The target is a bacterial HTH arsR-type domain-containing protein.

Target sequence: MDPWVFERAARVIRVLGHPLRLRILESLEIGERNVADLQDELEANQAVISQQLAILRAEDVVAARRDGPRGYYRIIEPKVSHILDCIRQCDLPGRNDLIPLAGLAVLGAGVGDRSDGPDGPPGRRPHP

Starting nanobody, numbered sequentially along the chain: EVQLVESGGGLVQAGGSLRLSCVASGITIENSTMAWYRQPPGNERDWVATILGDRIGYADSVKGRFTVSRDNAKNTLYLQMNSLEPEDTATYYCWDLYRDIWGQGTLVTVSS

In silico complex, binder last:
């Protein structure tokens, strides 16, 4: 078995192990969002959301594109959609229920957020 | 073999309507997150609309004019485009997020 597959899978799982990141990803499942959209929807601090998006982007779970002054995000790791679907199904046998991801959305002021970074348009995903 | 094939593009006058189709083969799209994107000439792909079950999201630029829908019996995703404007000129793609599969696109040209 290729160790690269397990290394990538572990990174994705580790990145998803955070309540606010899961809520961000759930929001991104139904469309692209910028930071202001996520801030309003999740009632969370801009710096905290930007920090979490930077983490997701560094692991190639989301991609950013520019639309004028705004950065818009979308999910690019298909495993996320499968994992969220599994989470929605886990509470009831034979039913599709979403596990509530609501909790305190704000984890406090963390280290400063990152800008969108130097990335150009999102490319194809040749890795896992 | 999995494919997404778009159709229904063409030349239309401003104010007109078109309906795009995206037929899936080799997979069932009923439980997938499906989206429409468009690429204007010389620009990046822009998000248009997403459907996941009964949840639907639209880009601000198309709200009220475009409607996404899905026919599970035909395994087909639709985009109804009304009140078309020249700025809607683009190649339109369907995307299956669940499998990260894109169609080849269908060209829509809106003349003034």
């Amino acid at each position: 078995m290729d160790p690269w597959v397990f290394e990538r899978a572990a990174r994705v799982i580790r990145v998803l192990g955070h309540p606010l990141r899961l809520r961000i990803l759930e929001s991104l499942e139904i469309g692209e969002r910028n930071v202001a959209d996520l801030q309003d929807e999740l009632e969370a601090n801009q710096a905290v959301i930007s920090q979490q998006l930077a983490i997701l982007r560094a692991e190639d779970v989301v991609a950013a594109r520019r639309d004028g002054p705004r950065g818009y995000y979308r999910i690019i790791e298909p495993k996320v959609s499968h994992i969220l679907d599994c989470i929605r199904q886990c509470d009831l046998p034979g039913r599709n229920d979403l596990i509530p991801l609501a909790g305190l959305a704000v984890l406090g002021a963390g280290v400063g957020d990152r800008s969108d970074g130097p990335d150009g348009p999102p490319g194809r995903r040749p890795h896992p | 073999e999995v494919q997404l094939v778009e159709s229904g593009g063409g030349l239309v006058q401003a104010g007109g309507s078109l309906r795009l189709s995206c037929v899936a083969s080799g997979i069932t799209i009923e439980n997938s997150t499906m989206a429409w994107y468009r690429q204007p000439p010389g620009n990046e792909r822009d998000w248009v609309a997403t459907i996941l079950g009964d949840r639907i999201g639209y880009a601000d630029s198309v709200k009220g004019r475009f409607t996404v829908s899905r026919d599970n019996a035909k395994n087909t995703l639709y985009l109804q485009m009304n009140s078309l404007e020249p700025e809607d000129t683009a190649t339109y793609y369907c995307w299956d997020l669940y499998r990260d599969i894109w169609g080849q696109g269908t060209l829509v040209t809106v003349s003034s």

All structures and binding outcomes here are predictions, with no affinity measurements behind them.

Q: The binder's CDR3 residue Tyr98 packs against the target's Ser81 and His82 and hydrogen-bonds to His82, while its Asp100 grazes the target's Ile76, Pro78 and Arg125. Would Tyr98Thr with Asp100Pro leave binding unaffected?

A: No, binding is predicted to drop, and the mutant has no reliable placement. Threonine may be too short to replace the ring, or proline may strain the loop.

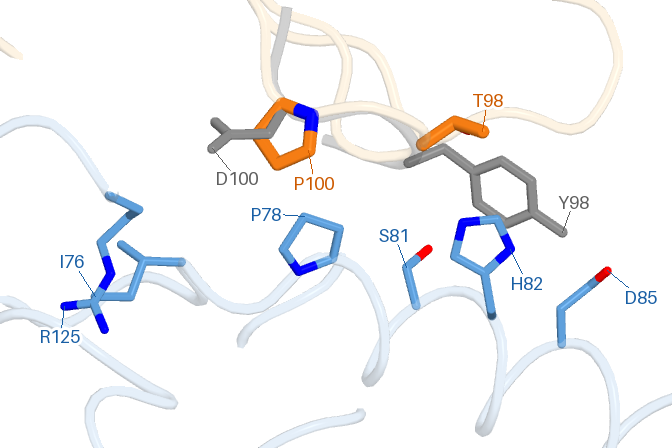
Tyr98Thr and Asp100Pro overlaid on the earlier pose near Pro78, Ser81 and His82, with old side chains gray, new ones orange and target residues blue. Each close-up shows one of several predicted models, with close polar atoms joined by dashes; a bond that most other predictions lack is treated as absent in the text.

Q: The binder's Leu52, in CDR2, rests on Glu29 in a target helix. Should Leu52Ile go into affinity maturation together with Tyr98Arg, which replaces the ring beside the target's His82?

A: No, the pair is predicted to undermine binding. With no trustworthy pose, losing the ring and altering the leucine's shape are both possible causes.

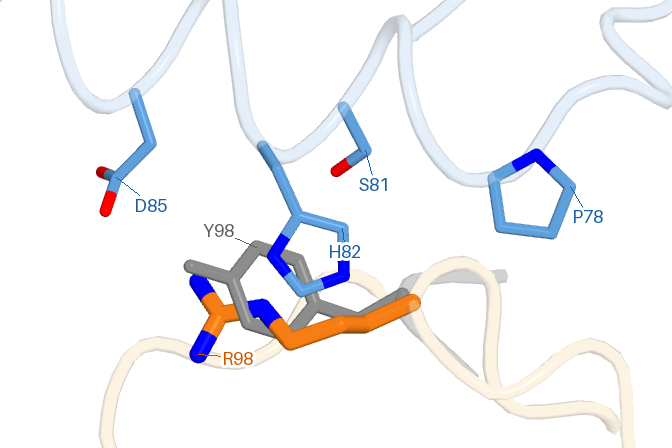
Tyr98Arg overlaid on the earlier pose near the target's Ser81, His82 and Asp85.

Q: The binder's Arg55, in CDR2, lies against the target's Ile30, near the like-charged Arg88. Its Leu97, in CDR3, meets Ile75 on a target strand. Is Arg55Pro with Leu97Trp a favourable change?

A: No, it is computed to be unfavourable, and no convincing complex emerges. Proline could distort CDR2, and tryptophan may be too bulky for the leucine's place.

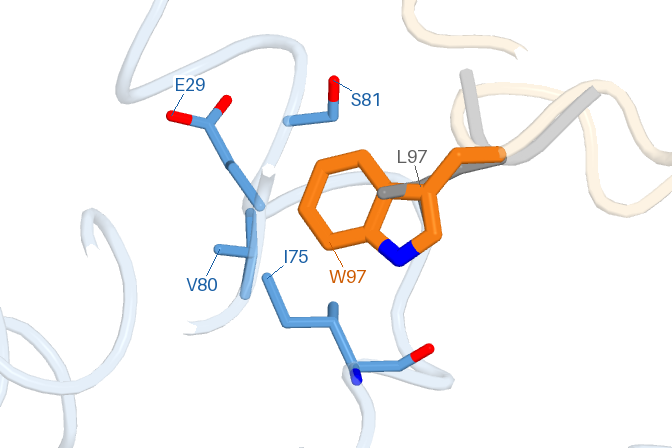
Leu97Trp overlaid on the earlier pose near the target's Ile75 and Ser81.

Q: The binder's Gly57, in CDR2, only brushes the target's Ile30, and its Asp100 sits lightly by the target's Pro78. How does a Gly57Ala, Asp100Asn mutant compare with the best design so far?

A: It falls short in predicted affinity, and its pose is uncertain. Such faint original contacts do not explain the loss.

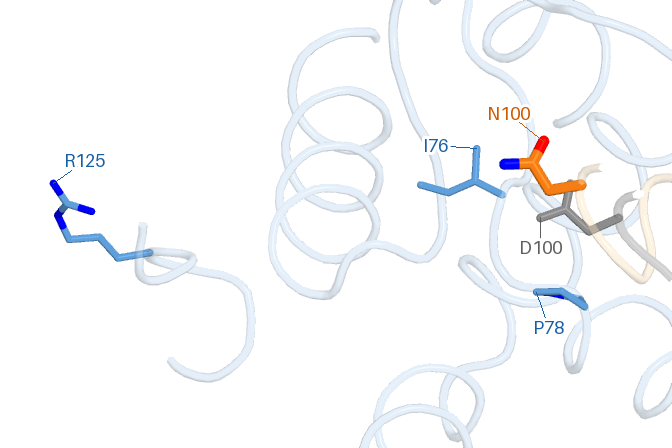
Asp100Asn near the target's Ile76, Pro78 and Arg125.

Q: The binder's Thr50, in CDR2, packs against the target's Ile30, and its Tyr98 against the target's Ser81 and His82. Does a Thr50Val, Tyr98Ser mutant outperform the best design so far?

A: No, it is predicted to underperform, with no dependable pose. Valine keeps threonine's shape without its hydroxyl, and serine gives up the ring's broad surface. Either loss could matter.

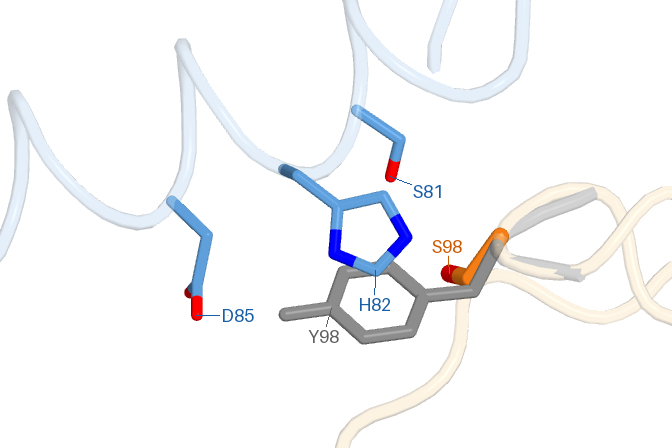
Tyr98Ser overlaid on the earlier pose near the target's Ser81 and His82.

Q: The binder's Leu97 contacts the target's Ile75, and its Tyr98 hydrogen-bonds to the target's His82. Does Leu97Glu with Tyr98Phe disrupt association?

A: Yes, modelled association weakens, and the binder cannot be placed with confidence. A charge probably suits the nonpolar isoleucine poorly, though phenylalanine's lack of a hydrogen-bonding side chain may contribute.

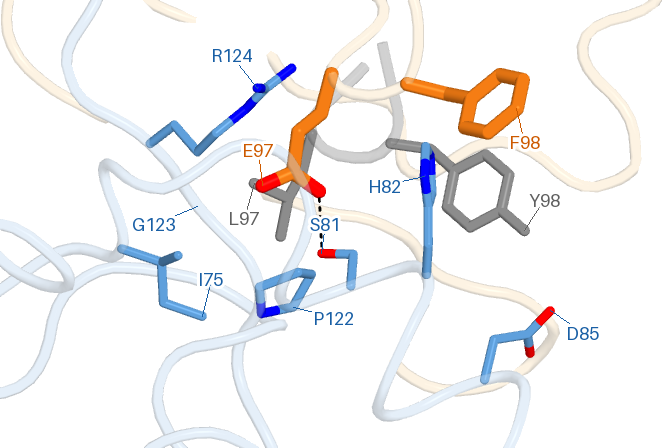
Leu97Glu and Tyr98Phe near the target's Ile75, Ser81 and His82.

Q: The binder's Tyr98 lies along the target helix bearing Ser81 and His82. Would Tyr98Trp alone leave binding unaffected?

A: No, binding is predicted to rise, making this the best design so far. Trp98 keeps the backbone hydrogen bond to the target's His82 and exchanges the other bond to His82 for one to Ser81. It packs against the target's His82 and Asp85, while the binder's Leu97 gains contact with Ser81. The larger ring probably covers this helix more fully.

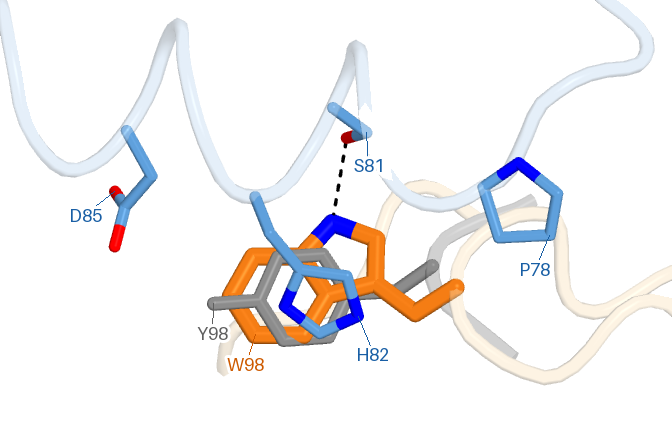
Tyr98Trp beside the target's Ser81, His82 and Asp85.

Q: The binder's Thr50 and Leu52 rest on the target's Ile30 and Glu29, respectively. Should Thr50Leu with Leu52Arg go into affinity maturation?

A: No, predicted binding falls sharply, and no credible pose remains. Arginine could in principle pair with the glutamate, but two larger side chains may crowd this patch.

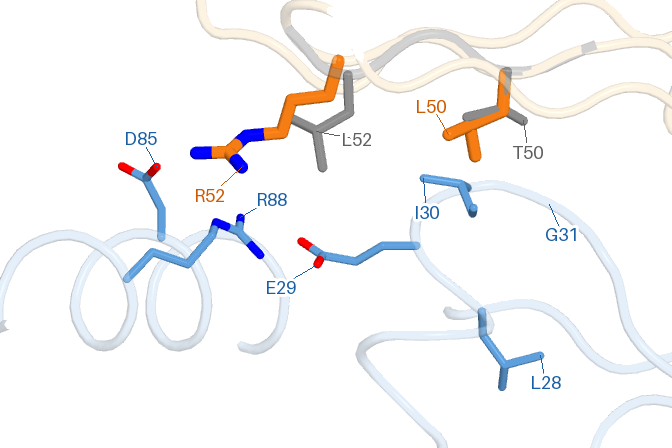
Thr50Leu and Leu52Arg overlaid on the earlier pose near the target's Glu29 and Ile30.

Q: The binder's Trp95, at the base of CDR3, just reaches the target's Arg74 and Ile75. Is Trp95Arg favourable when combined with Thr50Ile, opposite the target's Ile30?

A: No, the pair is predicted to be strongly unfavourable, and its placement is unresolved. Isoleucine may crowd the contact, or the new arginine may repel the target's Arg74.

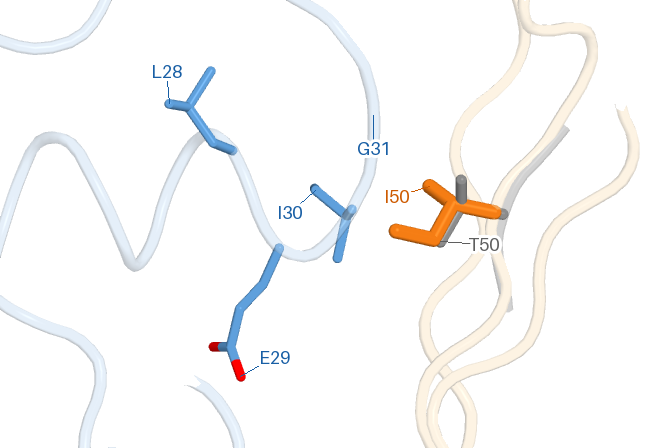
Thr50Ile overlaid on the earlier pose near the target's Ile30 and Gly31.

Q: The binder's Thr33, in CDR1, now hydrogen-bonds to the target's Ser81, while its Ile56, in CDR2, has no consistent contact. How does a Thr33Ala, Ile56Phe mutant compare with the best design so far?

A: It comes out ahead in predicted affinity, and both substitutions are kept. The binder shifts, with Ala33 skimming the target's Glu29 and Phe56 its Ile30. The Thr33 hydrogen bond disappears, as does packing between the binder's Tyr37 and the target's Arg74. These contacts do not explain the gain, and neither substitution can be credited alone.

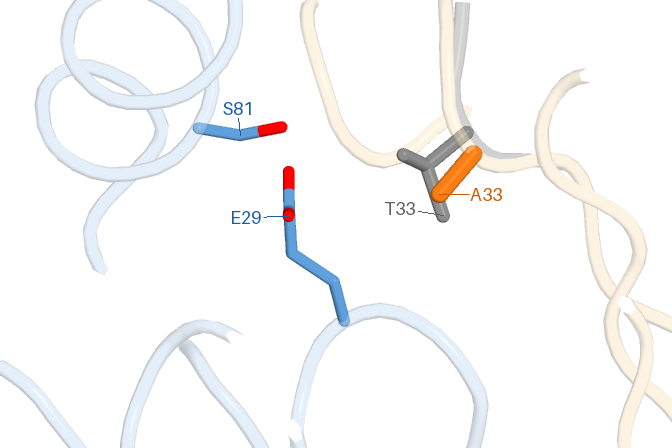
Thr33Ala near the target's Glu29 and Ser81.

Q: The binder's Ser32, in CDR1, makes no lasting contact, and its Thr50 sits against the target's Ile30. Does a Ser32His, Thr50Ser mutant outperform the best design so far?

A: Yes, it is predicted to bind better, and both substitutions carry forward. His32 makes no lasting contact either, and Ser50 still meets the target's Ile30. As the pose adjusts, the binder's Trp98 trades its hydrogen bond to the target's Ser81 for one to His82, and the binder's Leu52 leaves Ile30. A smaller residue at 50 may ease the fit, although His32 could act indirectly.

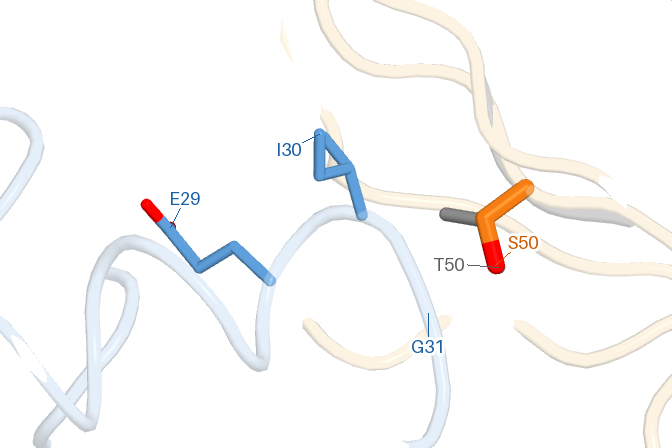
Thr50Ser beside the target's Glu29, Ile30 and Gly31.

Q: Neither the binder's Gly53, in CDR2, nor its Arg99, in CDR3, touches the target steadily. Does Gly53Asn with Arg99Asn disrupt association?

A: No, association is predicted to improve, and this becomes the best design so far. The pose moves, yet neither asparagine gains a steady contact. The cause is unclear, but could involve loop shape or reduced positive charge.

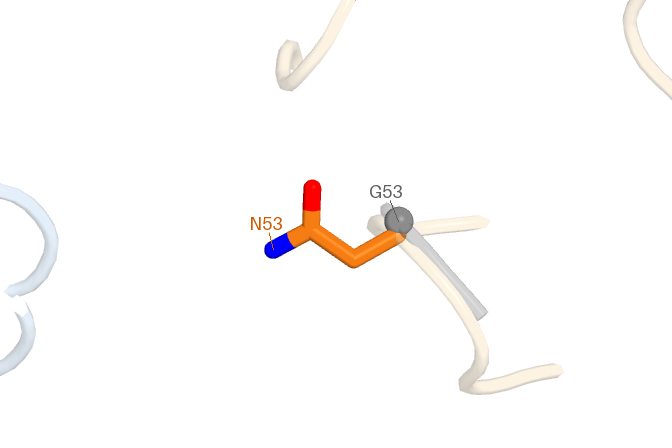
Gly53Asn, with no target residue close enough to be drawn.

Q: The binder's Leu52 rests on the target's Glu29, and its Trp98 spans the target's Ser81, His82 and Asp85. Would Leu52Lys with Trp98Tyr leave binding unaffected?

A: Yes, predicted binding is essentially unchanged, and the pair is not adopted. In a shifted pose, Lys52 still packs on the target's Glu29 and forms a salt bridge with Asp85, though close to the positive Arg88. Tyr98 hydrogen-bonds to that same aspartate. The binder's Arg55 pairs with Glu29, while its Leu97 loses contact with Ser81. The new polar contacts may offset the smaller ring.

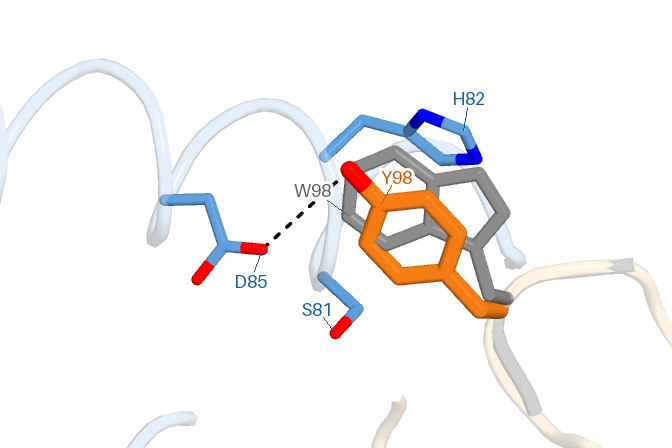
Trp98Tyr beside the target's Ser81, His82 and Asp85.

Q: The binder's Ala33 grazes the target's Glu29 and Ser81, and its Leu52 packs against that glutamate. Should Ala33Leu with Leu52Phe go into affinity maturation?

A: No, it is predicted to undermine binding severely. Both new side chains press on the target's Glu29, and Phe52 also reaches Ser81 and Asp85. The binder moves and gains salt bridges, but its Trp98 loses its hydrogen bonds to the target's His82, and its Leu97 leaves Ser81. The added bulk apparently dislodges CDR3.

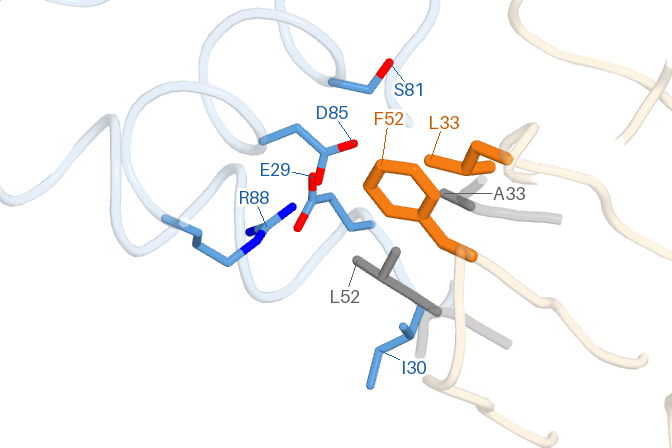
Ala33Leu and Leu52Phe near the target's Glu29, Ser81 and Asp85.

Q: The binder's Phe56 brushes the target's Ile30, and its Leu97 packs against the target's Ile75 and Ser81. Is Phe56Tyr with Leu97Val a favourable change?

A: No, it is computed to be highly unfavourable. Tyr56 keeps the light contact, but Val97 loses the target's Ile75 and only skims Pro78 and Ser81. The pose shifts, and the binder's Trp98 loses a hydrogen bond to His82. Valine's shorter reach is the likelier cause, though it is not tested alone.

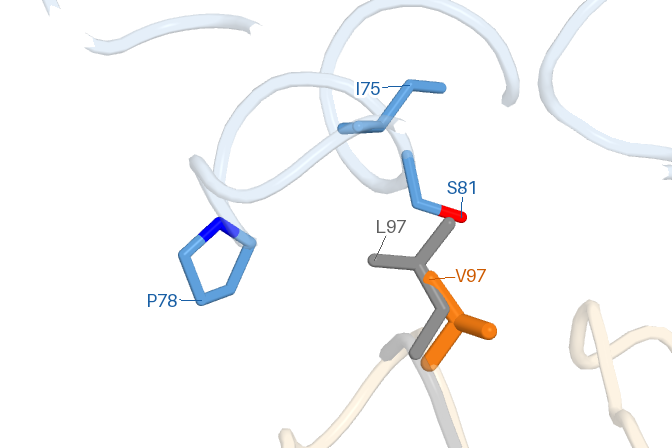
Leu97Val near the target's Ile75, Pro78 and Ser81.

Q: The binder's Leu52 meets the target's Glu29, and its Trp95 lies at the fringe of the target's Arg74 and Ile75. How does a Leu52Met, Trp95Glu mutant compare with the best design so far?

A: It falls far short in predicted affinity, with no reliable pose. Mutants with either charge at 95 fare badly, hinting that the tryptophan supports the binder's own structure, but both carry a second substitution.

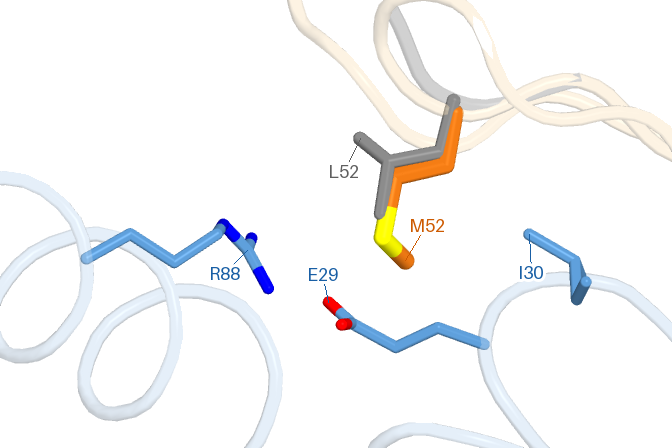
Leu52Met overlaid on the earlier pose near the target's Glu29 and Ile30.

Q: The binder's Asp100 now packs against the target's Pro78, and its Leu52 against the target's Glu29. Does a Leu52Asp, Asp100Trp mutant outperform the best design so far?

A: No, it is predicted to bind far more weakly, and no convincing arrangement is found. Asp52 would probably repel the glutamate, and Trp100 may not fit beside the proline.

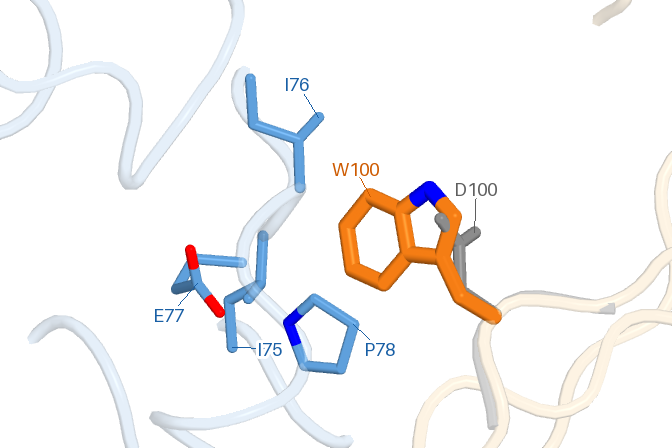
Asp100Trp overlaid on the earlier pose near the target's Glu77 and Pro78.

Q: The binder's Gly57 makes only glancing contact with the target's Ile30. Does Gly57Lys disrupt association?

A: Yes, predicted association weakens. Lys57 packs against the target's Ile30 but brings positive charge near Arg33. The binder shifts, and its Arg55 loses a hydrogen bond to the backbone of the target's Glu26. That loss and the repulsion seem to outweigh new contacts, including a salt bridge from the binder's Asp46 to the target's Arg65.

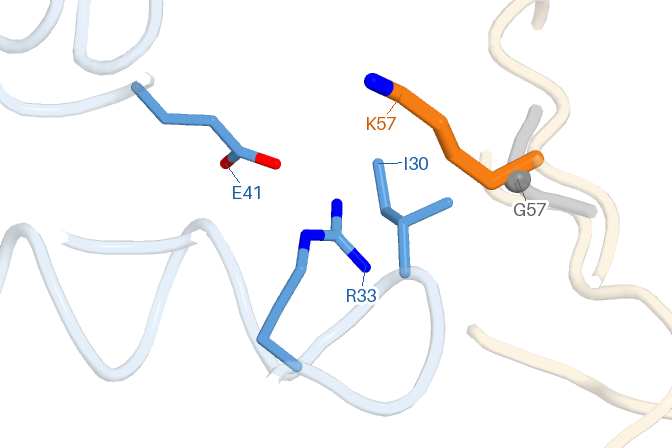
Gly57Lys near the target's Ile30 and Arg33.

Q: The binder's Arg55 hydrogen-bonds to the backbone of the target's Glu26, packs against Ile30 and lies near Arg88. Would Arg55Leu leave binding unaffected?

A: No, binding is predicted to drop steeply. Leu55 still meets the target's Ile30, joined by the binder's Leu52 as the pose shifts, but it cannot make the hydrogen bond. That bond appears to be worth more than relief from the nearby like charge.

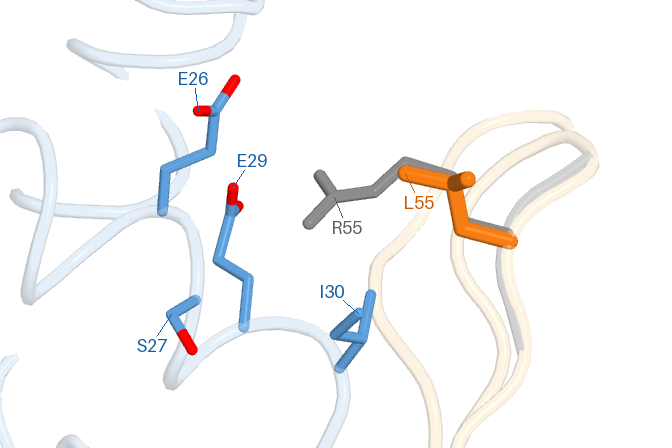
Arg55Leu beside the target's Glu26, Glu29 and Ile30.

The best design overall carries Ser32His, Thr33Ala, Thr50Ser, Gly53Asn, Ile56Phe, Tyr98Trp and Arg99Asn. It is predicted to bind far better than the starting nanobody, with a confidently modelled interface.

Final sequence: EVQLVESGGGLVQAGGSLRLSCVASGITIENHAMAWYRQPPGNERDWVASILNDRFGYADSVKGRFTVSRDNAKNTLYLQMNSLEPEDTATYYCWDLWNDIWGQGTLVTVSS

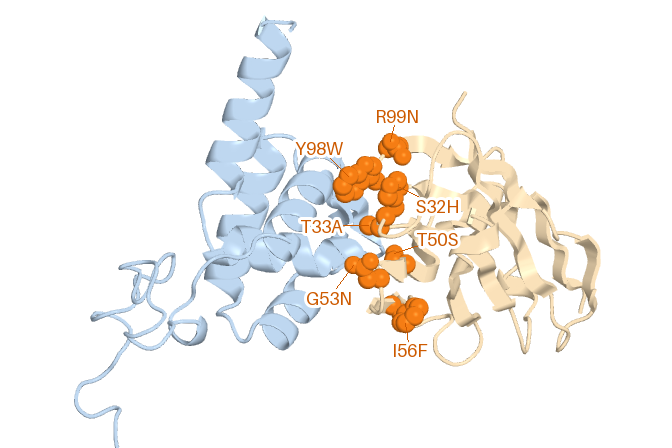
The final complex, with the target pale blue, the binder pale orange and the side chains that differ from the start as orange spheres.

The predictions favour a binder that holds two patches of this target. At the target's Ser81, His82 and Asp85, they favour a large aromatic residue at binder position 98 that hydrogen-bonds to His82, with tryptophan the best supported. Beside it, the binder's Leu97 supplies nonpolar reach to the target's Ile75, and its Asp100 rests on Pro78.

Around the target's Glu26, Glu29 and Ile30, the clearest preference is for the binder's Arg55 and its bond to the target backbone. Paired substitutions suggest small residues at binder positions 33 and 50, with leucine at 52. The framework's Tyr37 and Trp47, never varied, cover the target's loop at Gly31 and Glu32.

The predictions disfavour lysine at binder position 57 and leucine at 55. Less certainly, they argue against extra bulk at 33 and 50, an acid at 52, a charge at 95, a shorter or charged residue at 97, and losing the ring at 98. New contacts seem not to pay when they cost the hydrogen bonds to the target's His82 or Glu26.